# Fitting a helical minibinder to a cyanobacterial ester cyclase

How do you cover a greasy patch of protein without stranding the polar groups around it? That was the problem posed by this ester cyclase from Cyanophyceae, where leucines and aromatic rings lay beside charged side chains and exposed loop backbone.

The target sequence was: MMYTQQTDYKTVIRDRFYHQAVDGNHLELIDEIFSPDCKFYASGEQEAVGRDAFKDYLSLFREALNFRHSVDDQIAEGDKVTTRWTVRGKHTKSLLGYEGRGNEVLYSGISIFEFNGSGQVVEVWSAFDQLGLHKQLGAAEPTPF

The starting minibinder, 63 residues long, was: MTKEEKLKELKYKLRQLKLSLRFLKYGKRDADEEDKEEYKEIIKSTEKKIEGIEKRIEKLEKQ

Modelled complex:
């Protein structure tokens, strides 16, 4: 029975969050999965973003990339689920200051989700390949002369 | 395109560039030495773009 709780948390993150809320564009599910005071640490800064700002970020990326996540690995211990994920998408609209050129993008990352006693996520810490993403969006291209 | 539409577009781009800058600074903290130099170059370019857009917004809002 103890392993069932950790299995439930992994399923919530893989199926309800990544598959349904994010890839399926059902961002209202984030209000069920995440505590209203959930803190998202995207940049490693002392300031977290809140749940609504997090939904805005997901919407922005999905609109520009029409992306899909694969959950490559999950490790659960106690109140935490760590997920290694990969995004595949196509850069068709403006993102992060770069216009879409129709190229495919592929990047990966790790997110750590911490659950509270009520079974909602209260903190997310993420790291992903920022340099690789920005280069795929066009950041490494020389200025035309 | 109207003044109001141009301002909306510029402010949207500004928000995206500021988000990019936040992500780049986060990614640079854990990068190896070679990647840190690439991060620094992209960060500098992004800061220049932000500065340029801020000036364009200021000019348009005056008139």
């Amino acid at each position: 029975m103890m392993y069932t709780q950790q299995t439930d948390y992994k399923t919530v993150i893989r199926d309800r969050f990544y598959h349904q809320a994010v890839d399926g564009n059902h961002l209202e599910l984030i209000d069920e999965i995440f505590s209203p005071d959930c803190k998202f640490y995207a940049s490693g800064e002392q300031e977290a973003v809140g749940r609504d700002a997090f939904k805005d970020y997901l919407s922005l990326f999905r609109e520009a990339l029409n992306f899909r996540h694969s959950v490559d690995d999950q490790i659960a211990e106690g109140d935490k689920v760590t997920t290694r994920w990969t995004v595949r998408g196509k850069h068709t609209k403006s993102l992060l200051g770069y216009e879409g050129r129709g190229n495919e993008v592929l990047y990966s990352g790790i997110s750590i989700f911490e659950f509270n006693g009520s079974g909602q996520v209260v903190e997310v810490w993420s790291a992903f390949d920022q340099l690789g993403l920005h280069k795929q969006l066009g950041a490494a291209e020389p200025t035309p002369f | 395109m109207t003044k109001e539409e141009k301002l909306k577009e510029l402010k949207y781009k500004l928000r995206q560039l500021k988000l990019s800058l936040r992500f780049l600074k986060y990614g640079k903290r854990d990068a190896d030495e070679e990647d840190k130099e690439e991060y620094k170059e992209i960060i500098k370019s992004t800061e220049k773009k932000i500065e340029g857009i801020e000036k364009r917004i200021e000019k348009l809002e005056k008139q």

Every verdict on binding here came from assessing a predicted structure, so structures and outcomes alike were computed, not measured.

At the outset, the binder's first helix laid Gln16, Leu19, Ser20 and Phe23 around the target's Leu96, while its second helix met the target's Leu131 and Lys135. Each step made one or more swaps in the reference, meaning the best design so far, and swaps were carried forward only when they came out ahead.

## The first helix and its surroundings

The first step, Gly52Arg, left the prediction about level. Neither residue at this second-helix position kept a steady contact with the target, so the added charge presumably had nothing to act on.

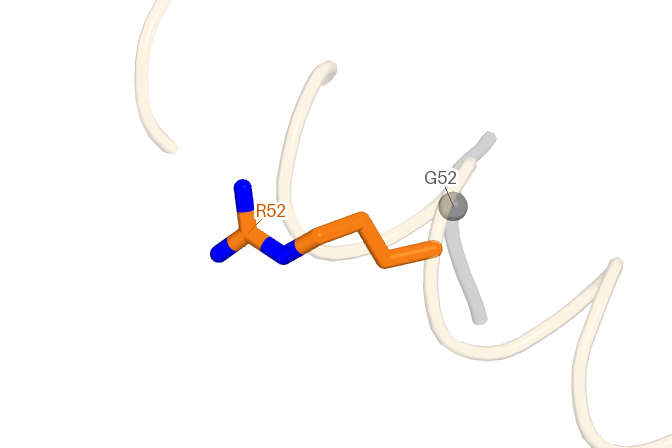
Gly52Arg, with no target residue near enough to draw; close-ups show old side chains in gray, new ones in orange and target residues in blue. The close-ups each come from a single predicted structure, whose polar contacts are dashed; the text counts only contacts that most of the models share.

Leu24Glu came out far behind in the prediction. The leucine had rested against the target's His134, and with glutamate the binder could no longer be placed confidently. A carboxylate is costly to strip of water, which may have made it a poor cover for that ring.

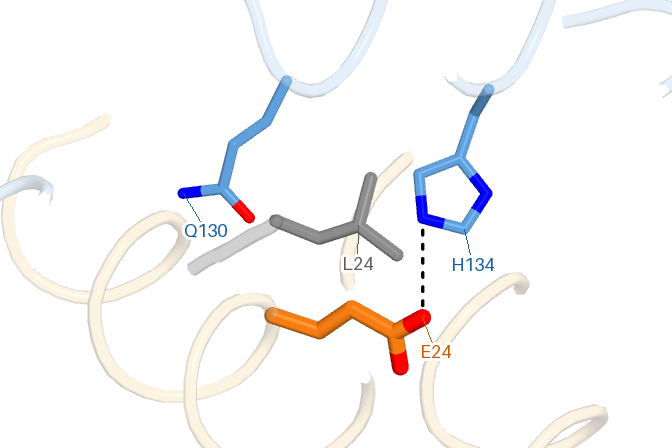
Leu24Glu beside the target's Gln130 and His134.

Leu19Gly + Arg22Glu + Tyr26Leu was predicted to diminish binding. Binder Leu19 had met target Tyr57 and Leu96, Tyr26 had covered target Ser43 and Gly44, and Arg22 had grazed target Glu47. No reliable pose emerged. Lost packing, a helix loosened by glycine and charge repulsion were all plausible causes.

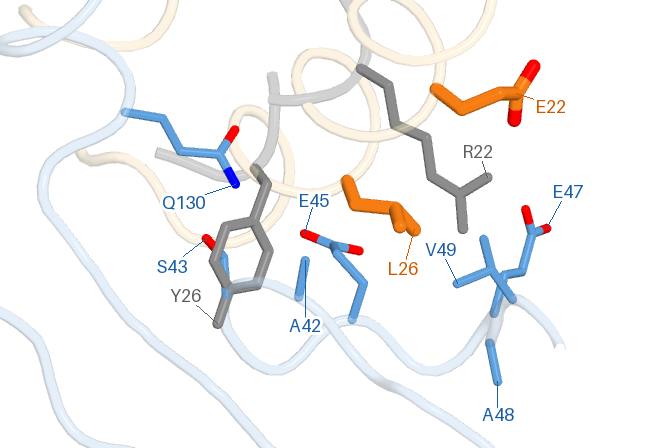
Tyr26Leu and Arg22Glu near the target's Ser43, Glu45, Glu47 and Val49.

Ser20Asp was computed to be unfavorable. Aspartate kept serine's contact with target Leu96 and its hydrogen bond to target His134, but the binder shifted. Its Tyr12 gained a hydrogen bond to the backbone of target Asp56, while its Gln16 let go of target Leu95 and Leu96, apparently a poor trade.

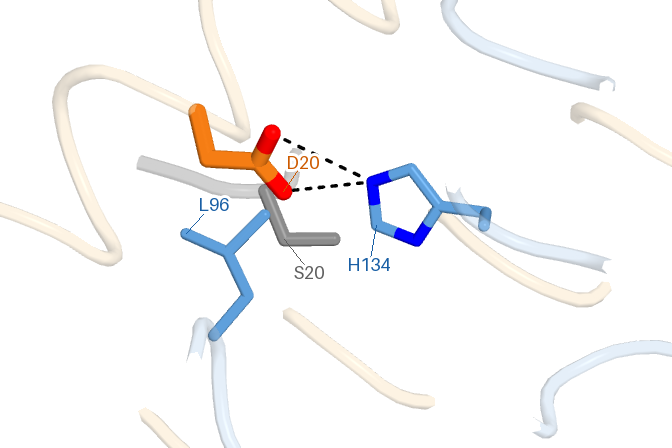
Ser20Asp with the target's Leu96 and His134.

With Leu24Gln, predicted binding fell sharply. Leucine's packing against target His134 gave way to an uncertain pose. Since glutamine is neutral, the earlier glutamate result probably reflected more than charge: this position seemed to need a nonpolar surface.

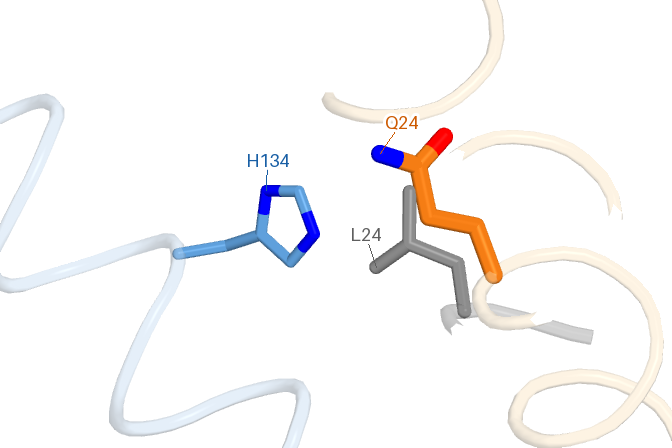
Leu24Gln next to the target's His134.

Ser20Phe + Phe23Trp + Arg29Ala landed far behind in the prediction. Binder Phe23 had nestled among target Phe61, Leu96, Phe128, Gln130 and His134, with Ser20 alongside, and Arg29 had hydrogen-bonded to the backbone of target Gly44. Two enlarged side chains may have overcrowded the site, though there was no dependable pose to check.

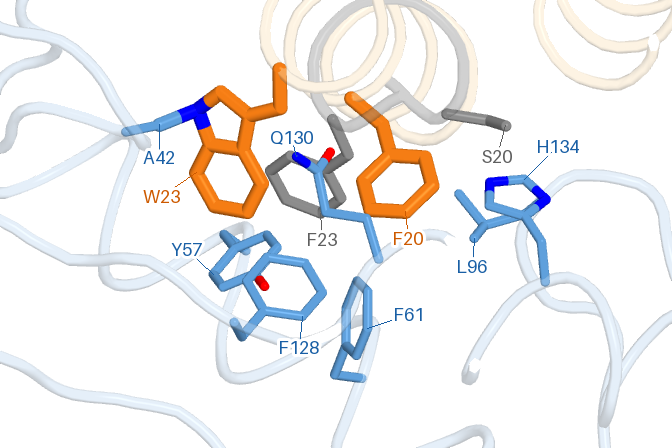
Phe23Trp and Ser20Phe among the target's Phe61, Leu96, Phe128 and His134.

Lys49Thr, on the second helix, was computed to be strongly unfavorable. The lysine had only brushed target Tyr98, so the contacts did not explain why the binder's placement became uncertain. Threonine's reluctance to sit in helices was one possibility.

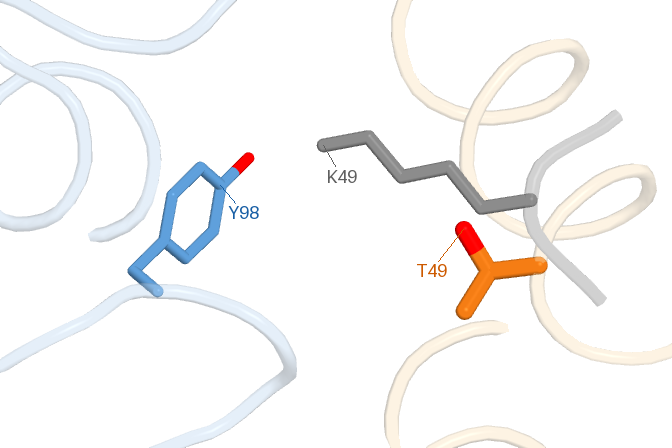
Lys49Thr near the target's Tyr98.

Tyr12Phe + Ala31Ser + Ile42Val came out behind in the prediction. Binder Tyr12 had skimmed target Leu60 and Ser94, Ala31 had sat in a loop without a steady partner, and Ile42 had leaned on target Ala139. The shorter valine might have weakened that contact, but the pose was unresolved and no swap could be singled out.

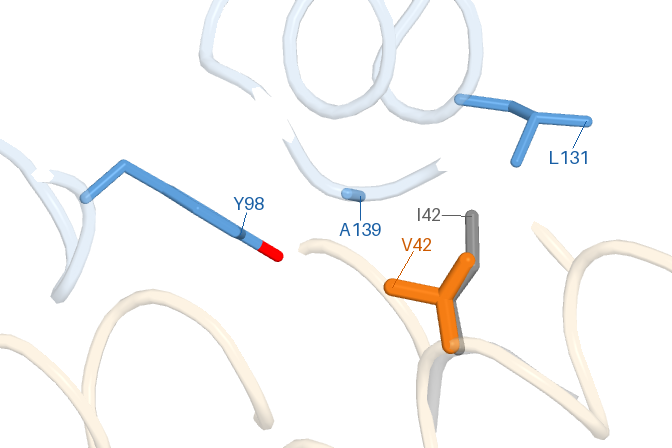
Ile42Val with the target's Tyr98, Leu131 and Ala139.

## The hydrophobic center and its rim

Phe23Asn was predicted to diminish binding. Where the ring had reached target Phe61, Leu96 and Phe128, asparagine only grazed target Ala42, Ser43, Glu45 and Gln130. Binder Gln16 also lost its hydrogen bond to the target backbone. A new salt bridge from binder Arg15 to target Asp56 apparently could not compensate.

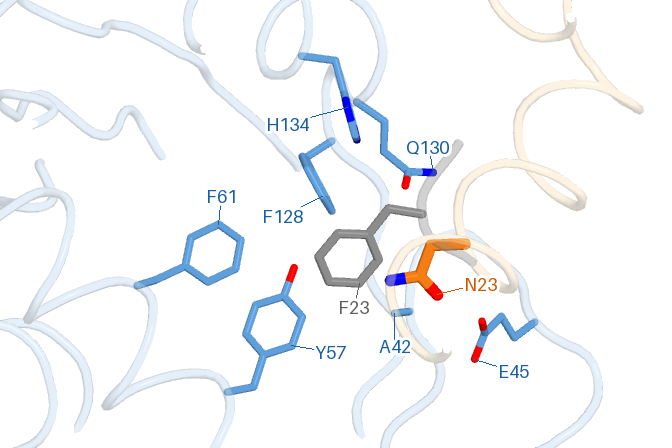
Phe23Asn amid the target's Ala42, Phe61, Phe128 and Gln130.

Tyr12Met + Gln16Leu + Tyr26Phe came out ahead in the prediction and became the reference. Methionine settled against target Asp56 and Leu60, where tyrosine had made only light contact. Leu16 gave up glutamine's hydrogen bond to the backbone of target Leu96 but lay against target Tyr57, Leu60, Phe61 and Leu96. Phe26 covered target Ser43 and Gly44 as tyrosine had.

The pose shifted too, bringing binder Arg15 onto target Tyr57 and binder Leu17 onto target Leu96. A better nonpolar match at positions 12 and 16 was a reasonable reading, although the credit belonged to the three swaps together.

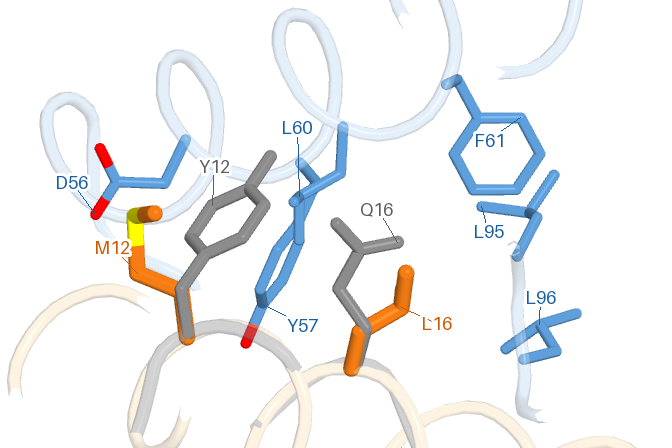
Gln16Leu and Tyr12Met, with the old binder laid onto the new pose, by the target's Asp56, Tyr57, Leu60, Phe61 and Leu96.

Against this reference, Lys13His + Arg22Phe + Lys49Leu was computed to be highly unfavorable. His13 met target Leu60 more fully than lysine had. However, Phe22 lay on target Gly44 and Glu45 without arginine's salt bridge to the latter, and Leu49 lost lysine's hydrogen bond to the backbone of target Leu96. Added packing seemed not to repay those polar losses.

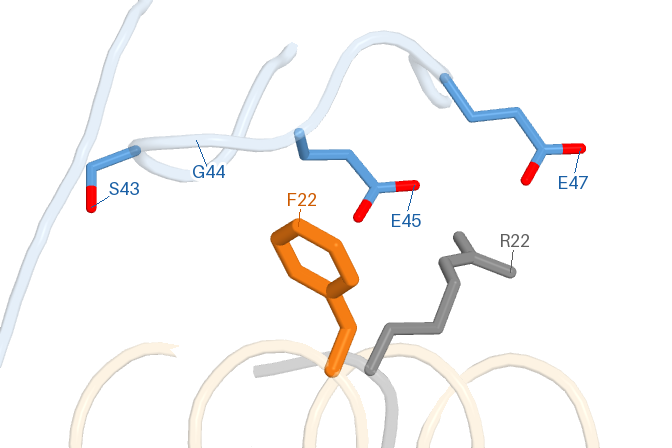
Arg22Phe by the target's Ser43, Gly44, Glu45 and Glu47.

Phe23Gln was predicted to boost binding and was carried forward. In the shifted pose, the phenylalanine had already left the target's aromatic cluster and rested on target Ala42 and Gln130. Glutamine kept both contacts, while binder Ser20 gained a hydrogen bond to that Gln130 and binder Leu24 moved against it. An amide probably suited this more polar setting, whereas the shorter asparagine had been tried when there was still aromatic packing to lose.

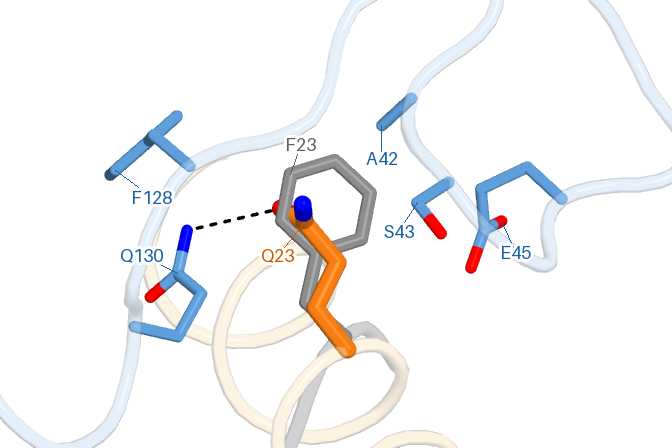
Phe23Gln with the target's Ala42, Ser43, Glu45, Phe128 and Gln130.

Glu9Lys + Lys49Phe + Gly52Arg was computed to be favorable and gave the next reference. Unlike the unengaged glutamate, Lys9 lay along target Leu60 and formed a salt bridge with target Glu63. Phe49 surrendered lysine's hydrogen bonds but stayed against target Gly97 and Tyr98, a surface well suited to a flat ring. Arg52 again found no partner, so the other two swaps were the likelier contributors.

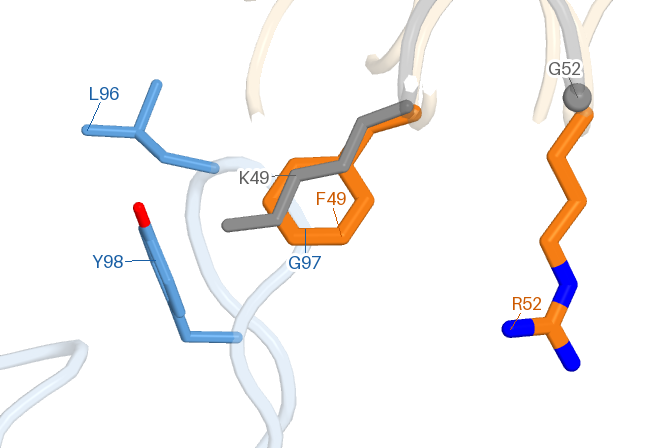
Lys49Phe and Gly52Arg, with the target's Leu96, Gly97 and Tyr98.

## The target's two helical faces

Lys9His + Met12Ala + Leu24Lys fell far behind in the prediction. His9 lost the salt bridge to target Glu63, Ala12 scarcely reached target Leu60, and Lys24 made only glancing contact with target Gln130 and His134. The binder's first helix appeared to loosen at both ends of its contact strip.

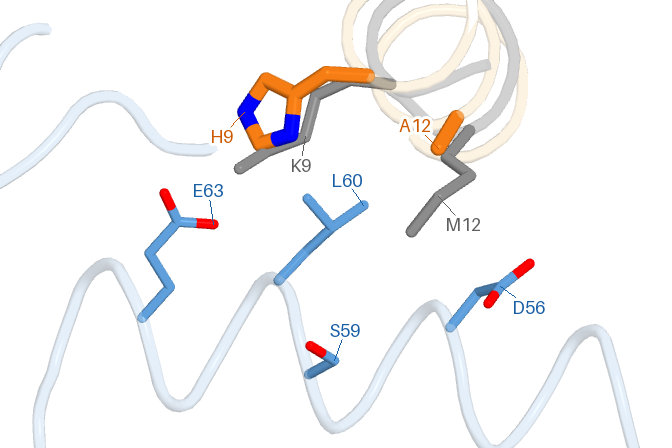
Met12Ala and Lys9His opposite the target's Asp56, Ser59, Leu60 and Glu63.

Arg15Tyr was predicted to diminish binding greatly. Arginine had lain against target Tyr57, whereas tyrosine went to target Val49. Binder Leu16 then lost target Leu96, and binder Leu19 lost target Tyr57, despite new hydrogen bonds elsewhere. The long, flexible arginine may have allowed those leucines to seat in a way that a rigid ring did not.

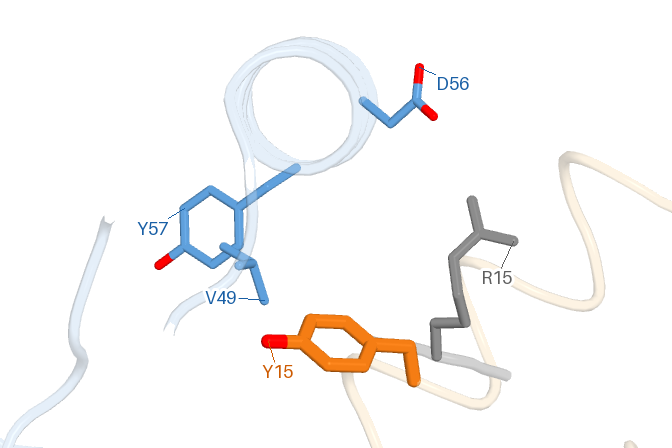
Arg15Tyr near the target's Val49, Asp56 and Tyr57.

For Arg15Pro + Leu16Ala + Tyr39Asp, the computed result was very unfavorable. The original residues had engaged the target's Tyr57, its hydrophobic center and its Leu131, respectively, and no trustworthy pose remained. Proline disrupts helices, alanine leaves space unfilled and aspartate partners poorly with leucine, so any of them could have contributed.

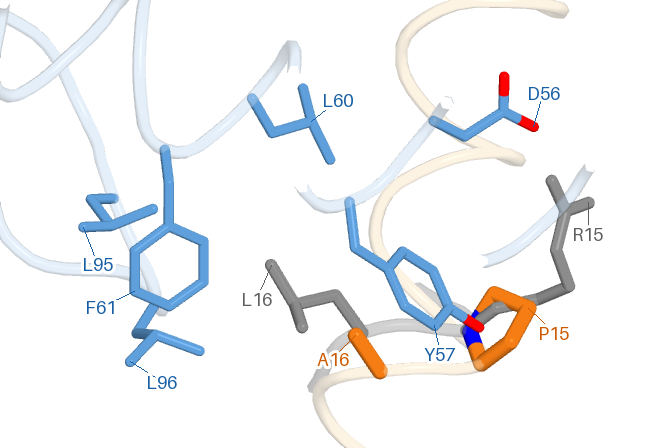
Leu16Ala and Arg15Pro, laid onto the earlier design's pose, with the target's Tyr57, Leu60, Phe61 and Leu96.

Met12Tyr + Leu16Gln + Phe49Lys restored three starting residues and came out far behind in the prediction. Gln16 and Lys49 hydrogen-bonded to the backbones of target Leu96 and Gly97, respectively. But position 16 lost target Tyr57 and Phe61, position 12 lost target Asp56, and position 49 lost target Tyr98. Here, packing seemed to be worth more than the hydrogen bonds that replaced it.

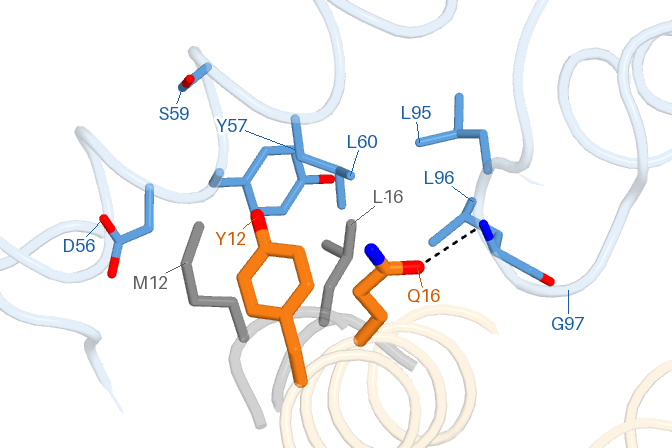
Leu16Gln and Met12Tyr by the target's Asp56, Tyr57, Leu60 and Leu96.

Glu38Asp made essentially no difference to predicted binding, and the reference stayed. Both acids lay against target Lys135 and formed a salt bridge with it, perhaps because the flexible lysine could accommodate a shorter partner.

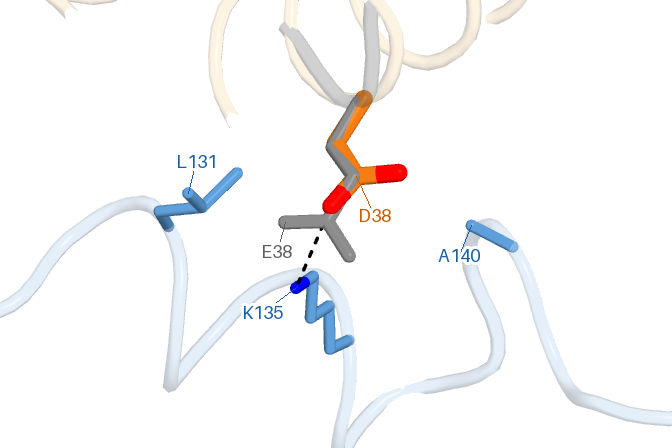
Glu38Asp with the target's Leu131, Lys135 and Ala140.

Met12Tyr + Leu17Phe + Leu24Gln was computed to be deeply unfavorable. The replaced residues had covered the target's Asp56 and Leu60, its Leu96 and its His134, and the variant could not be positioned reliably. Leu24Gln had been costly alone in the starting design, making it a suspect, though the two new rings might also have interfered.

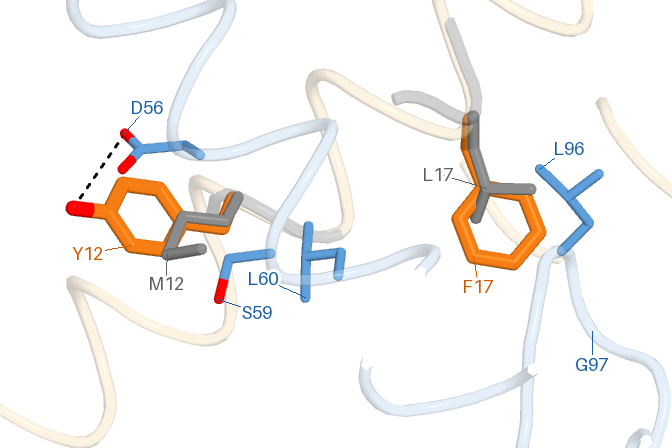
Met12Tyr and Leu17Phe near the target's Asp56, Leu60, Leu96 and Gly97.

## The interface as a whole

The best design carried Glu9Lys + Tyr12Met + Gln16Leu + Phe23Gln + Tyr26Phe + Lys49Phe + Gly52Arg. It came out far ahead of the start in the prediction, with a confidently modelled interface.

Its sequence was: MTKEEKLKKLKMKLRLLKLSLRQLKFGKRDADEEDKEEYKEIIKSTEKFIERIEKRIEKLEKQ

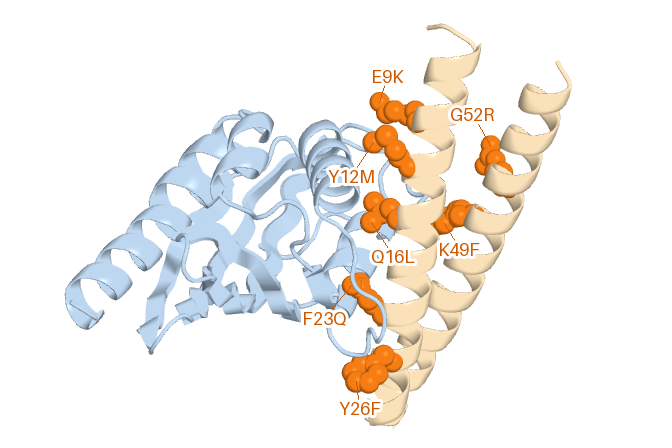
The final complex, with the target pale blue, the binder pale orange and side chains that differ from the start as orange spheres.

So what did this target want? The predictions favored a nonpolar strip on the binder's first helix, with Leu16 against target Tyr57, Leu60, Phe61 and Leu96, flanked by the binder's Met12, Leu17 and Leu19. Farther along, binder Leu24 covered target His134, and binder Phe26 and Phe49 laid rings on two target loops. Leu24 had the backing of single swaps, while the case for the others rested on contacts and grouped swaps.

Around that strip, the predictions favored arginine at binder position 15, a small serine at 20 and, in the shifted pose, glutamine at 23. Complementary charges lined the rim, pairing binder Lys9, Arg22 and Glu38 with target Glu63, Glu45 and Lys135, and aspartate served about as well at 38.

The changes to avoid, by these predictions, were polar residues at binder position 24, aspartate at 20, tyrosine at 15 and threonine at 49, along with combinations that shrank the central leucines, crowded positions 20 and 23 or removed the rim's salt bridges.